Review of an antibody Fv against a Ryr domain-containing protein

A tryptophan near the middle of the binding site takes more of this antibody's contacts than any other target residue, and much of the design question is how to surround it. The target is a Ryanodine receptor Ryr domain-containing protein from Oscillospiraceae. Structures and binding outcomes alike are outputs of structure prediction; none of them was measured.

Target: MNQYEKAEIVARCVAHLAWQAWLPVREVAACIGPERMEELMNFAQCREFMPIDEMAWEINRGCWLGYELDKDAPLPPEDFGEKTVQRMEDDGLDLYTALVKA

Starting design: VH: EVQLVESGGGLVQPGGSLRLSCAASGFTLSNNPMHWVRQAPGKGLEWVAGINAAFSYAYYADSVKGRFTISADTSKNTAYLQMNSLRAEDTAVYYCARHGNGYPHRLDYWGQGTLVTVSS VL: DIQMTQSPSSLSASVGDRVTITCRASQFVYDYGLAWYQQKPGKAPKLLIYGASSLQSGVPSRFSGSGSGTDFTLTISSLQPEDFATYYCQQFDDTSVTFGQGTKVEIK

Predicted complex (target, then binder):
């Protein structure tokens, strides 16, 4: 799985979390931070079969102690991840920076 | 049981200030965004402001930016709307409403409203 | 920002009639931000439909929602006397909320 494929997955997970809380994606990304964001990228590479909702639950636990999510909420549109990757390519950004600047 | 109770409405002169409260019970503000929605007499609904208390992240309608401040005290499970520089067009019933957990997005519980009248 | 326009502004119908109210967005909107509310005189609004088509708990099954993109519809399959009310569509975007202007339903 290349860097952009991982970024697409992780960006969609972050958006899933942000939409459930009605927050801008940049605020959730800032809470996660660059170190944890890199861990999520590695997680996507090492565990490519983890469902997006399970990954979002792990993000929530690390970021929002006690915030309740609807695990069965519909996922964000697939094109959100694609748009994030396009910004990474266009501006030469890593995933964290692309999400925080969104 | 989920309940929302607004208070703090009343009569105020143009240029004045007023603070509304929305006391929540049956859920915690740290898990649900909260909104103020107003309705002028004989008119439709107009969204005013919303807050995610867990992140202290607030949103405002353009018509109230710079004049109104939404806030929350999670220890009291209460949201507030500080209204400054009030104008006649701010006259309305003000509702607080809970943003349902997760999405699709919705305002699933509403208070009964508090009347604000801005008049000389 | 996105404007939400409802049609008609008001209507009269008989008990048992099928009633259709439309809501048009000025731009494409995702279904997950689209909701419908009922408001009776002197009362707070009540959620009917969310996610364009999902029925809120406790709402009678005669209410349904449909549509996508820019055109959305609330349908009451068999109008009842208690359905006399004003109906609002509403859209969430990333940073704001917009209501339609409302549709008043009167029973003949």
């Amino acid at each position: 799985m290349n860097q952009y494929e991982k970024a697409e997955i992780v960006a969609r997970c972050v958006a899933h979390l942000a939409w459930q809380a009605w927050l801008p994606v940049r605020e959730v990304a800032a809470c996660i931070g660059p170190e944890r964001m890199e861990e999520l990228m590695n997680f996507a590479q090492c565990r490519e079969f983890m469902p997006i909702d399970e990954m979002a639950w792990e993000i929530n636990r690390g970021c929002w102690l006690g915030y309740e999510l609807d695990k069965d909420a519909p996922l964000p549109p697939e094109d959100f991840g694609e748009k994030t990757v396009q910004r990474m390519e266009d501006d030469g950004l890593d995933l964290y920076t692309a999400l925080v600047k969104a | 049981e989920v309940q929302l109770v607004e208070s703090g409405g009343g009569l105020v002169q143009p240029g004045g200030s007023l603070r509304l409260s929305c006391a929540a019970s049956g859920f915690t503000l740290s898990n649900n965004p909260m909104h103020w929605v107003r309705q002028a007499p004989g008119k439709g609904l107009e969204w005013v402001a919303g807050i995610n208390a867990a992140f202290s992240y607030a949103y405002y309608a353009d018509s109230v930016k710079g004049r109104f401040t939404i806030s929350a005290d999670t220890s009291k499970n209460t949201a507030y709307l500080q209204m400054n520089s009030l104008r006649a067009e701010d006259t309305a019933v003000y509702y607080c409403a809970r943003h349902g957990n997760g999405y699709p997005h919705r305002l699933d519980y509403w208070g009964q409203g508090t009347l604000v009248t801005v008049s000389s | 920002d996105i404007q939400m326009t409802q049609s008609p502004s008001s209507l009269s119908a008989s008990v048992g009639d099928r009633v259709t109210i439309t809501c048009r967005a000025s731009q494409f909107v995702y279904d997950y931000g689209l909701a419908w509310y009922q408001q009776k005189p002197g009362k707070a609004p009540k959620l009917l439909i969310y996610g364009a088509s999902s029925l809120q708990s406790g709402v009678p099954s005669r209410f349904s929602g449909s549509g996508s993109g820019t055109d959305f519809t609330l349908t009451i399959s068999s109008l009842q006397p208690e359905d006399f009310a004003t109906y609002y569509c509403q859209q969430f975007d990333d940073t704001s909320v917009t209501f339609g202007q409302g549709t008043k339903v009167e029973i003949k």

Residues are numbered sequentially along each chain, and any residue not labelled heavy-chain or light-chain belongs to the target. The tryptophan is Trp22. In the starting model it was surrounded by heavy-chain Pro33, His35, Tyr59, His99 and His105 and by light-chain Phe92 and Val97. To one side lay Leu23, Pro24, Arg26 and Glu27, met by the second heavy-chain loop. To the other lay His16, Trp19 and Pro74, where heavy-chain Tyr103 sat, and the acidic pair Glu68 and Asp70.

The first mutant joined heavy-chain N32M to light-chain Y32L. Heavy-chain Asn32 had only grazed Tyr67, while light-chain Tyr32 lay against Trp19. The pair was predicted to bind more weakly than the starting design, which stayed the running best. Light-chain Leu32 moved its contact to Pro74, heavy-chain Met32 held nothing steadily, and heavy-chain Asn31 and Asn101 lost their hydrogen bonds to Tyr67 and Glu68. Those lost polar contacts may explain the drop, though the two substitutions cannot be separated.

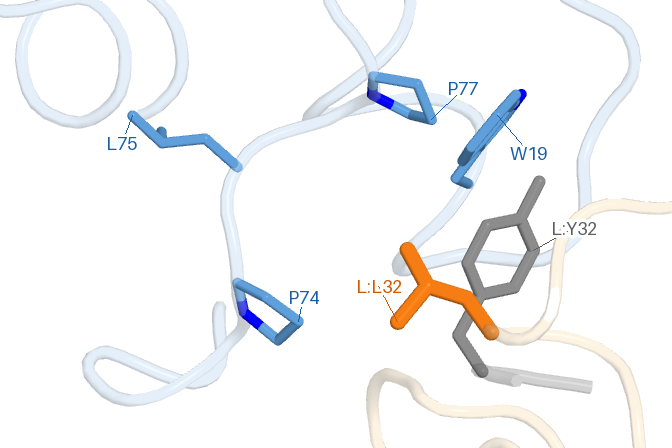
Light-chain Y32L, with the old side chain in gray, the new one in orange and target residues Trp19, Pro74, Leu75 and Pro77 in blue. Dashes in these pictures mark polar contacts in a single prediction; only those that persist from model to model count as bonds in the text.

Next, heavy-chain N32M was paired with heavy-chain N101K. The side chain of heavy-chain Asn101 had hydrogen-bonded to the backbone of Glu68. This mutant scored level with the starting design, which was kept. Heavy-chain Lys101 gave up that bond but settled against Glu68 and Asp70, a reasonable place for a positive charge; the exchange may roughly have balanced. Heavy-chain Met32 still only grazed Tyr67.

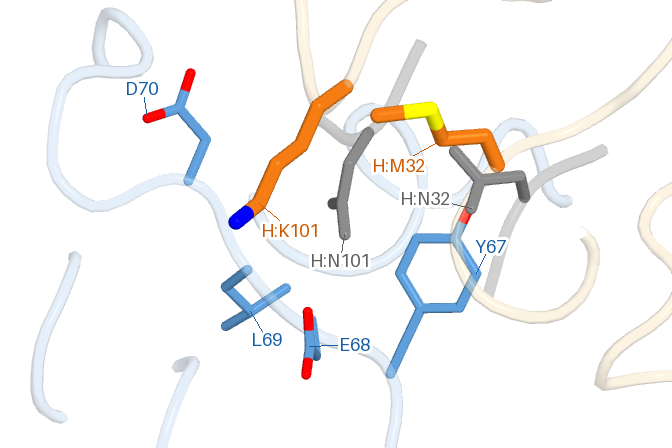
Heavy-chain N101K and N32M beside Tyr67, Glu68, Leu69 and Asp70.

Two tyrosines of the second heavy-chain loop were then replaced, by Y57L and Y59W. Heavy-chain Tyr57 had covered Leu23, Pro24 and Glu27 and hydrogen-bonded to Arg26; heavy-chain Tyr59 had packed on Trp22 and hydrogen-bonded to its backbone. In silico the mutant underperformed the starting design and was set aside. Neither new side chain was placed reliably, so the contacts cannot say which substitution did the harm, or how.

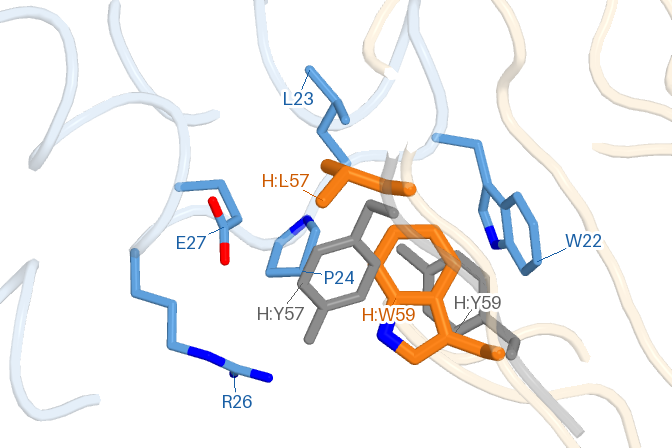
Heavy-chain Y57L and Y59W near Trp22, Leu23, Pro24, Arg26 and Glu27.

Light-chain Y32L returned, this time with light-chain V97A. In the starting design, light-chain Tyr32 packed on Trp19 and light-chain Val97 on Trp22. The double mutant was predicted to bind more tightly, and it became the running best. Light-chain Leu32 now touched both Trp19 and Pro77, light-chain Ala97 kept its place on Trp22, and light-chain Tyr30 and Asp94 gained contacts with Trp19 and Pro24. Some polar contacts on the heavy chain disappeared, so the gain probably reflects better nonpolar packing by the light chain. Which substitution brought it is unresolved.

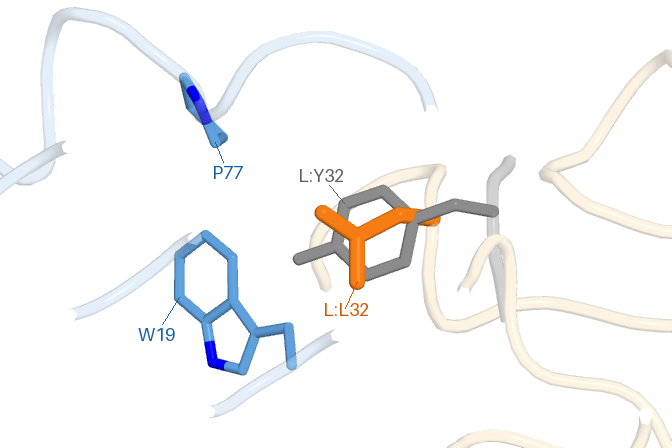
Light-chain Y32L, drawn with Trp19 and Pro77.

On that background, heavy-chain Y57R was combined with light-chain D93I. Heavy-chain Tyr57 packed on Leu23, Pro24 and Glu27, while light-chain Asp93 hydrogen-bonded to Trp22 through its own backbone. The result was a predicted loss, and the running best stood. Heavy-chain Arg57 did form a salt bridge with Glu27, but it no longer covered Pro24, and light-chain Ile93 had no steady contact. The new charge pair apparently did not repay what was lost around it, including heavy-chain Tyr59's hydrogen bond to the backbone of Trp22.

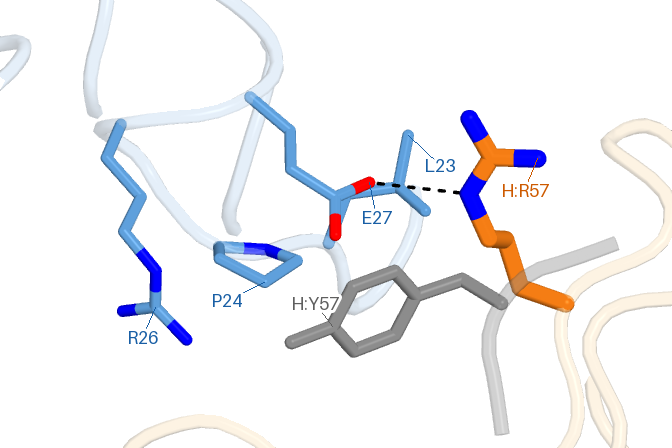
Heavy-chain Y57R, with Leu23, Pro24, Arg26 and Glu27.

Heavy-chain Y59S came together with light-chain D93S. Heavy-chain Tyr59 packed on Trp22 and Pro24 and bonded to the backbone of Trp22; light-chain Asp93 held its backbone bond to the same residue. This mutant scored below the running best, which did not change. Light-chain Ser93 preserved the backbone bond, whereas heavy-chain Ser59 scarcely reached Trp22. Losing the aromatic ring is a likely cause, but a salt bridge between light-chain Asp94 and Arg26 vanished too.

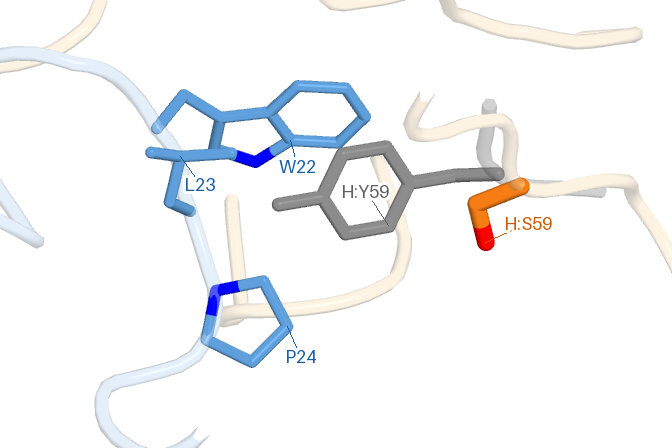
Heavy-chain Y59S, drawn with Trp22, Leu23 and Pro24.

Two small residues in the second heavy-chain loop were enlarged, by G50I and A54L. Heavy-chain Gly50 lay close to Trp22 with only slight contact, and heavy-chain Ala54 packed on Tyr67. The pair was predicted to bind much more weakly and was not carried forward. Neither side chain had a dependable position in the model; crowding by the added bulk is plausible but cannot be confirmed.

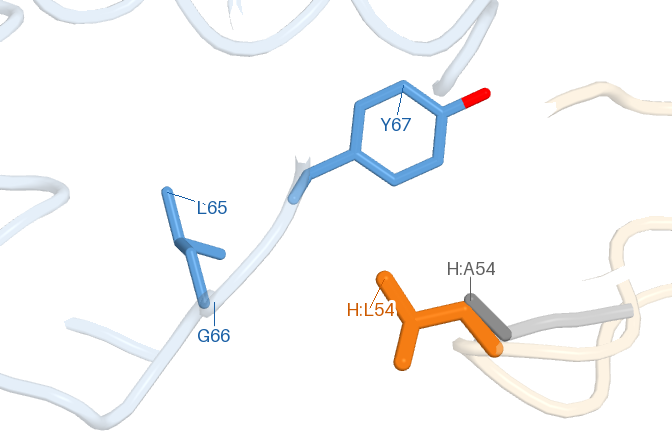
Heavy-chain A54L, laid onto the pose of the earlier design, near Leu65, Gly66 and Tyr67.

Heavy-chain N101K was tried again, now with light-chain T95N. In the running best, heavy-chain Asn101 only skimmed the stretch from Tyr67 to Asp70, and light-chain Thr95 touched nothing steadily. The mutant outperformed the running best in silico and replaced it. Heavy-chain Lys101 formed a salt bridge with Glu68 and packed on Asp70, while light-chain Asn95 made slight contact with Arg26. Opposite charges offer a natural reason for the gain, though light-chain T95N may have contributed.

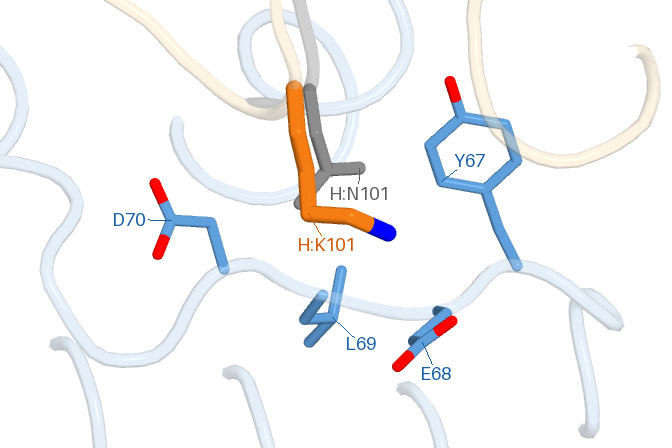
Heavy-chain N101K, with Tyr67, Glu68, Leu69 and Asp70.

The following mutant carried heavy-chain H105L and light-chain N95E. Heavy-chain His105 packed on both Trp19 and Trp22; light-chain Asn95 grazed Arg26. The predicted loss was large, and the running best was retained. Light-chain Glu95 gained a salt bridge with Arg26, but heavy-chain Leu105 left Trp22 and hardly met Trp19. The loss of that aromatic contact probably outweighed the added charge pair.

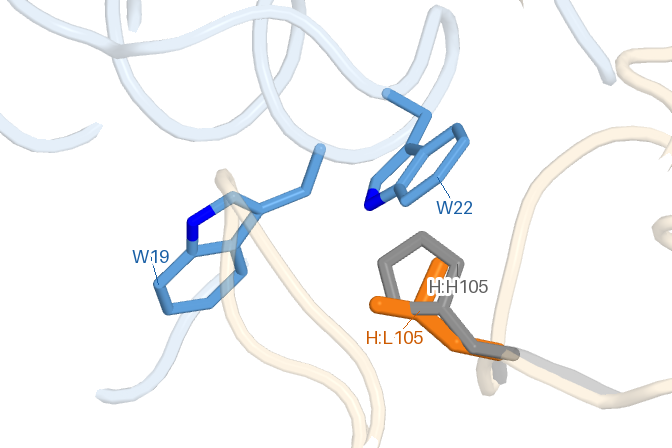
Heavy-chain H105L beside Trp19 and Trp22.

Heavy-chain H35Y and G50H both altered the surroundings of Trp22, on which heavy-chain His35 packed and which heavy-chain Gly50 just met. Again the mutant scored far below the running best, and neither substitution was kept. The model placed neither new side chain with confidence, so the cause stays open; both are larger than what they replaced, and lack of room is one possibility.

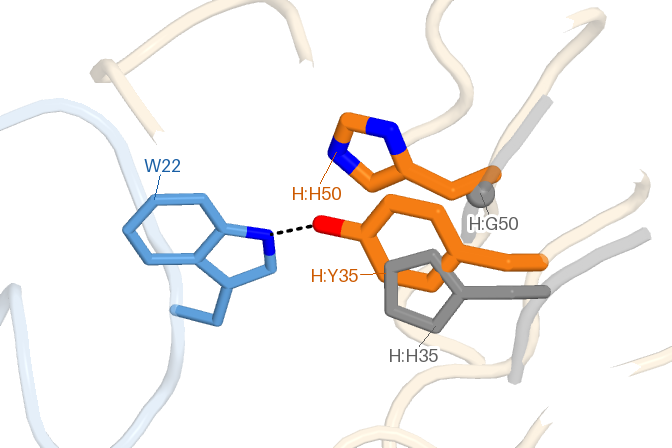
Heavy-chain H35Y and G50H around Trp22.

On the light chain, F28V was joined to Y30D. Light-chain Phe28 had only a glancing contact with Lys83, but light-chain Tyr30 packed on Trp19 and Pro77 and hydrogen-bonded to Lys83. Predicted binding was weaker, and the running best held. Neither replacement kept a steady contact, and light-chain Leu32 let go of Pro77. Aspartate has the right charge for Lys83 but lacks tyrosine's ring, which probably matters against tryptophan and proline.

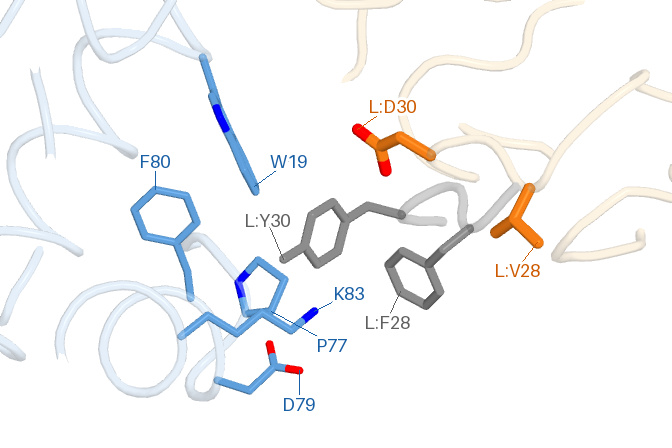
Light-chain Y30D and F28V, with Trp19, Pro77, Asp79, Phe80 and Lys83.

Heavy-chain P33A was then paired with light-chain L32Y, which restored the original tyrosine. Heavy-chain Pro33 packed on Trp22, and light-chain Leu32 on Trp19 and Pro77. The mutant was predicted to bind far more weakly and was dropped. Heavy-chain Ala33 made only marginal contact with Trp22, and light-chain Tyr32 kept Trp19 but not Pro77. Reduced nonpolar contact on both chains fits the result, with the blame undivided.

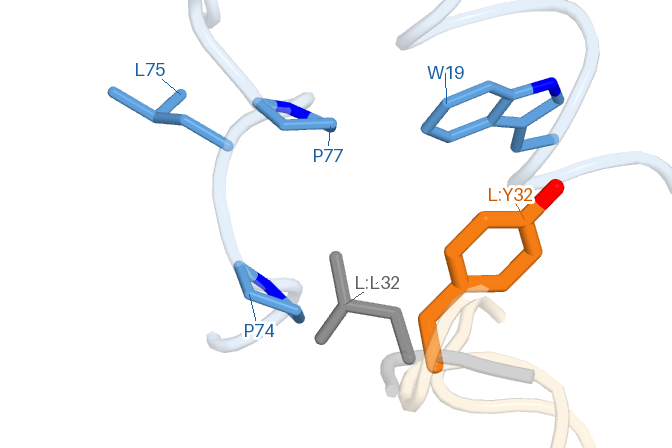
Light-chain L32Y, drawn with Trp19, Pro74, Leu75 and Pro77.

Heavy-chain N52L and Y59M came next. The side chain of heavy-chain Asn52 hydrogen-bonded to the backbone of Ala21 and packed on Leu23; heavy-chain Tyr59 packed on Trp22 and Pro24 and bonded to the backbone of Trp22. A large predicted loss followed, leaving the running best in place. Neither leucine nor methionine has a side chain that can make those hydrogen bonds, which may be part of the reason, but no reliable position for either was modelled.

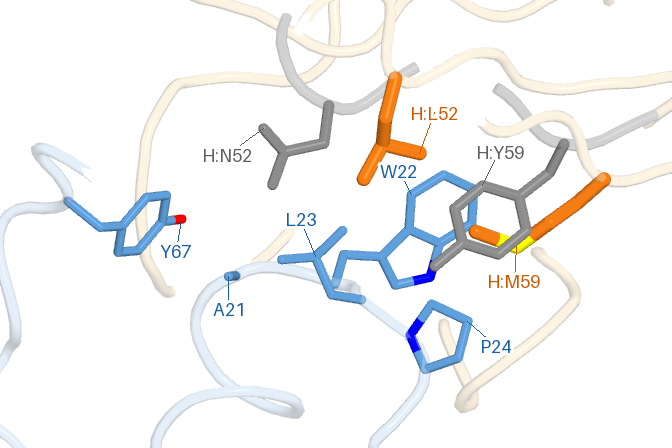
Heavy-chain N52L and Y59M near Ala21, Trp22, Leu23, Pro24 and Tyr67.

Heavy-chain A54G was combined with heavy-chain Y103F. Heavy-chain Ala54 packed on Tyr67. Heavy-chain Tyr103 hydrogen-bonded to His16 and to the backbone of Pro74 while packing on His16, Trp19, Gln20, Pro74 and Leu75. The mutant fell far short of the running best in silico. Heavy-chain Phe103 kept only Trp19, and heavy-chain Gly54 touched nothing steadily. Phenylalanine retains the ring but not the hydroxyl, so the missing hydrogen bonds are a likely factor, alongside whatever heavy-chain A54G cost.

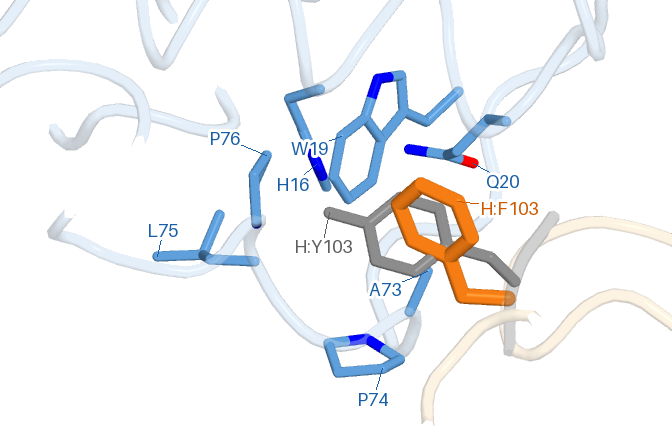
Heavy-chain Y103F, with His16, Trp19, Gln20, Ala73, Pro74, Leu75 and Pro76.

Another mutant joined heavy-chain H99F to light-chain Y30V. Heavy-chain His99 packed on Trp22; light-chain Tyr30 covered Trp19 and Pro77 and hydrogen-bonded to Lys83. It was predicted to bind much more weakly, so the running best stayed. Neither new residue was confidently placed, and the contacts leave the result unexplained.

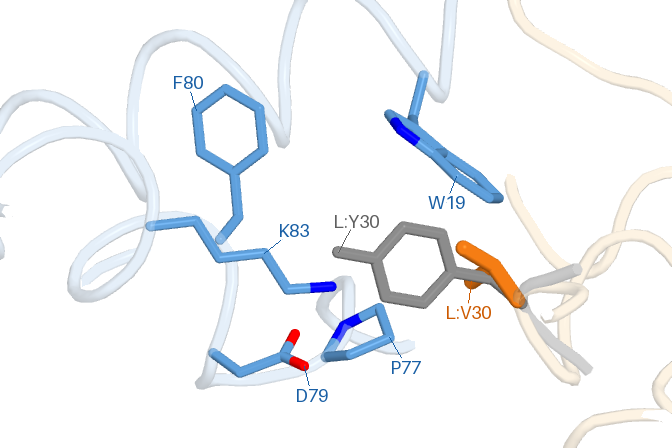
Light-chain Y30V, drawn with Trp19, Pro77, Asp79, Phe80 and Lys83.

Heavy-chain N31K was paired with heavy-chain G102H. Heavy-chain Asn31 hydrogen-bonded to Tyr67 through its backbone and also to Glu68, and heavy-chain Gly102 brushed Trp19, Gln20 and Asp70. The mutant scored far below the running best and was rejected. No trustworthy position emerged for either side chain, so a positive charge near Glu68 was not enough here, for reasons the model does not show.

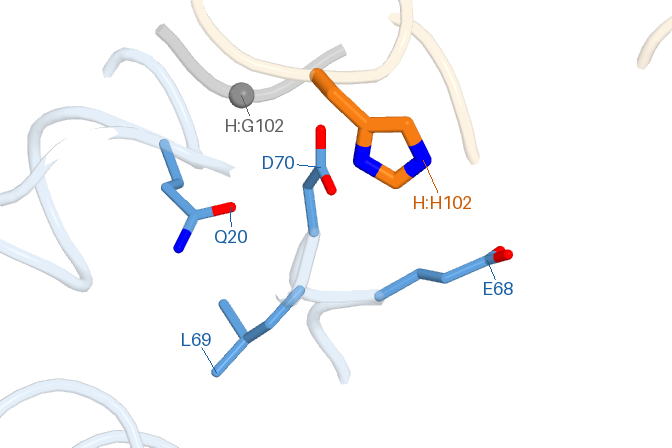
Heavy-chain G102H near Gln20, Glu68, Leu69 and Asp70.

The best design overall was therefore the mutant that added heavy-chain N101K and light-chain T95N to light-chain Y32L and V97A. It was predicted to bind far more tightly than the starting design, through an interface modelled with moderate confidence.

Final design: VH: EVQLVESGGGLVQPGGSLRLSCAASGFTLSNNPMHWVRQAPGKGLEWVAGINAAFSYAYYADSVKGRFTISADTSKNTAYLQMNSLRAEDTAVYYCARHGKGYPHRLDYWGQGTLVTVSS VL: DIQMTQSPSSLSASVGDRVTITCRASQFVYDLGLAWYQQKPGKAPKLLIYGASSLQSGVPSRFSGSGSGTDFTLTISSLQPEDFATYYCQQFDDNSATFGQGTKVEIK

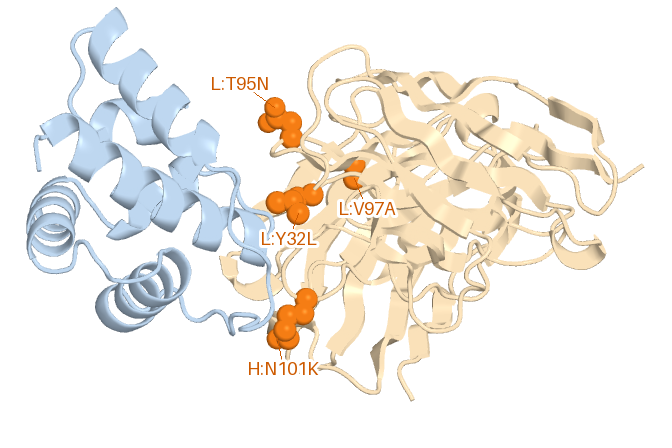
The whole final complex, with the target in pale blue, the binder in pale orange and the side chains that differ from the start as orange spheres.

For this target, the predictions favor a close, mostly aromatic enclosure of Trp22. Heavy-chain Pro33, His35, Tyr59, His99 and His105 all pack there, and every mutant that changed one of them lost ground, though always with a second substitution present. Heavy-chain Tyr59 looks especially hard to replace: tryptophan, serine and methionine each appeared in a losing pair. Heavy-chain Tyr57, over Leu23 and Pro24, fared no better as leucine or arginine. Heavy-chain Tyr103 appears to need both its ring and its hydroxyl, and light-chain Tyr30 suits Trp19, Pro77 and Lys83 better than aspartate or valine did.

Heavy-chain position 101, facing Glu68 and Asp70, favors lysine, which was neutral in one pair and helpful in another. Light-chain position 32 seems to accept leucine against Trp19 and Pro77, with less certainty, since its results varied with its partner. Light-chain position 97 tolerates a small alanine against Trp22. What to avoid is bulk at heavy-chain positions 50 and 54, the loss of heavy-chain Asn52's polar side chain, and trading aromatic cover for charge: new salt bridges to Glu27 or Arg26 did not rescue the mutants that gained them.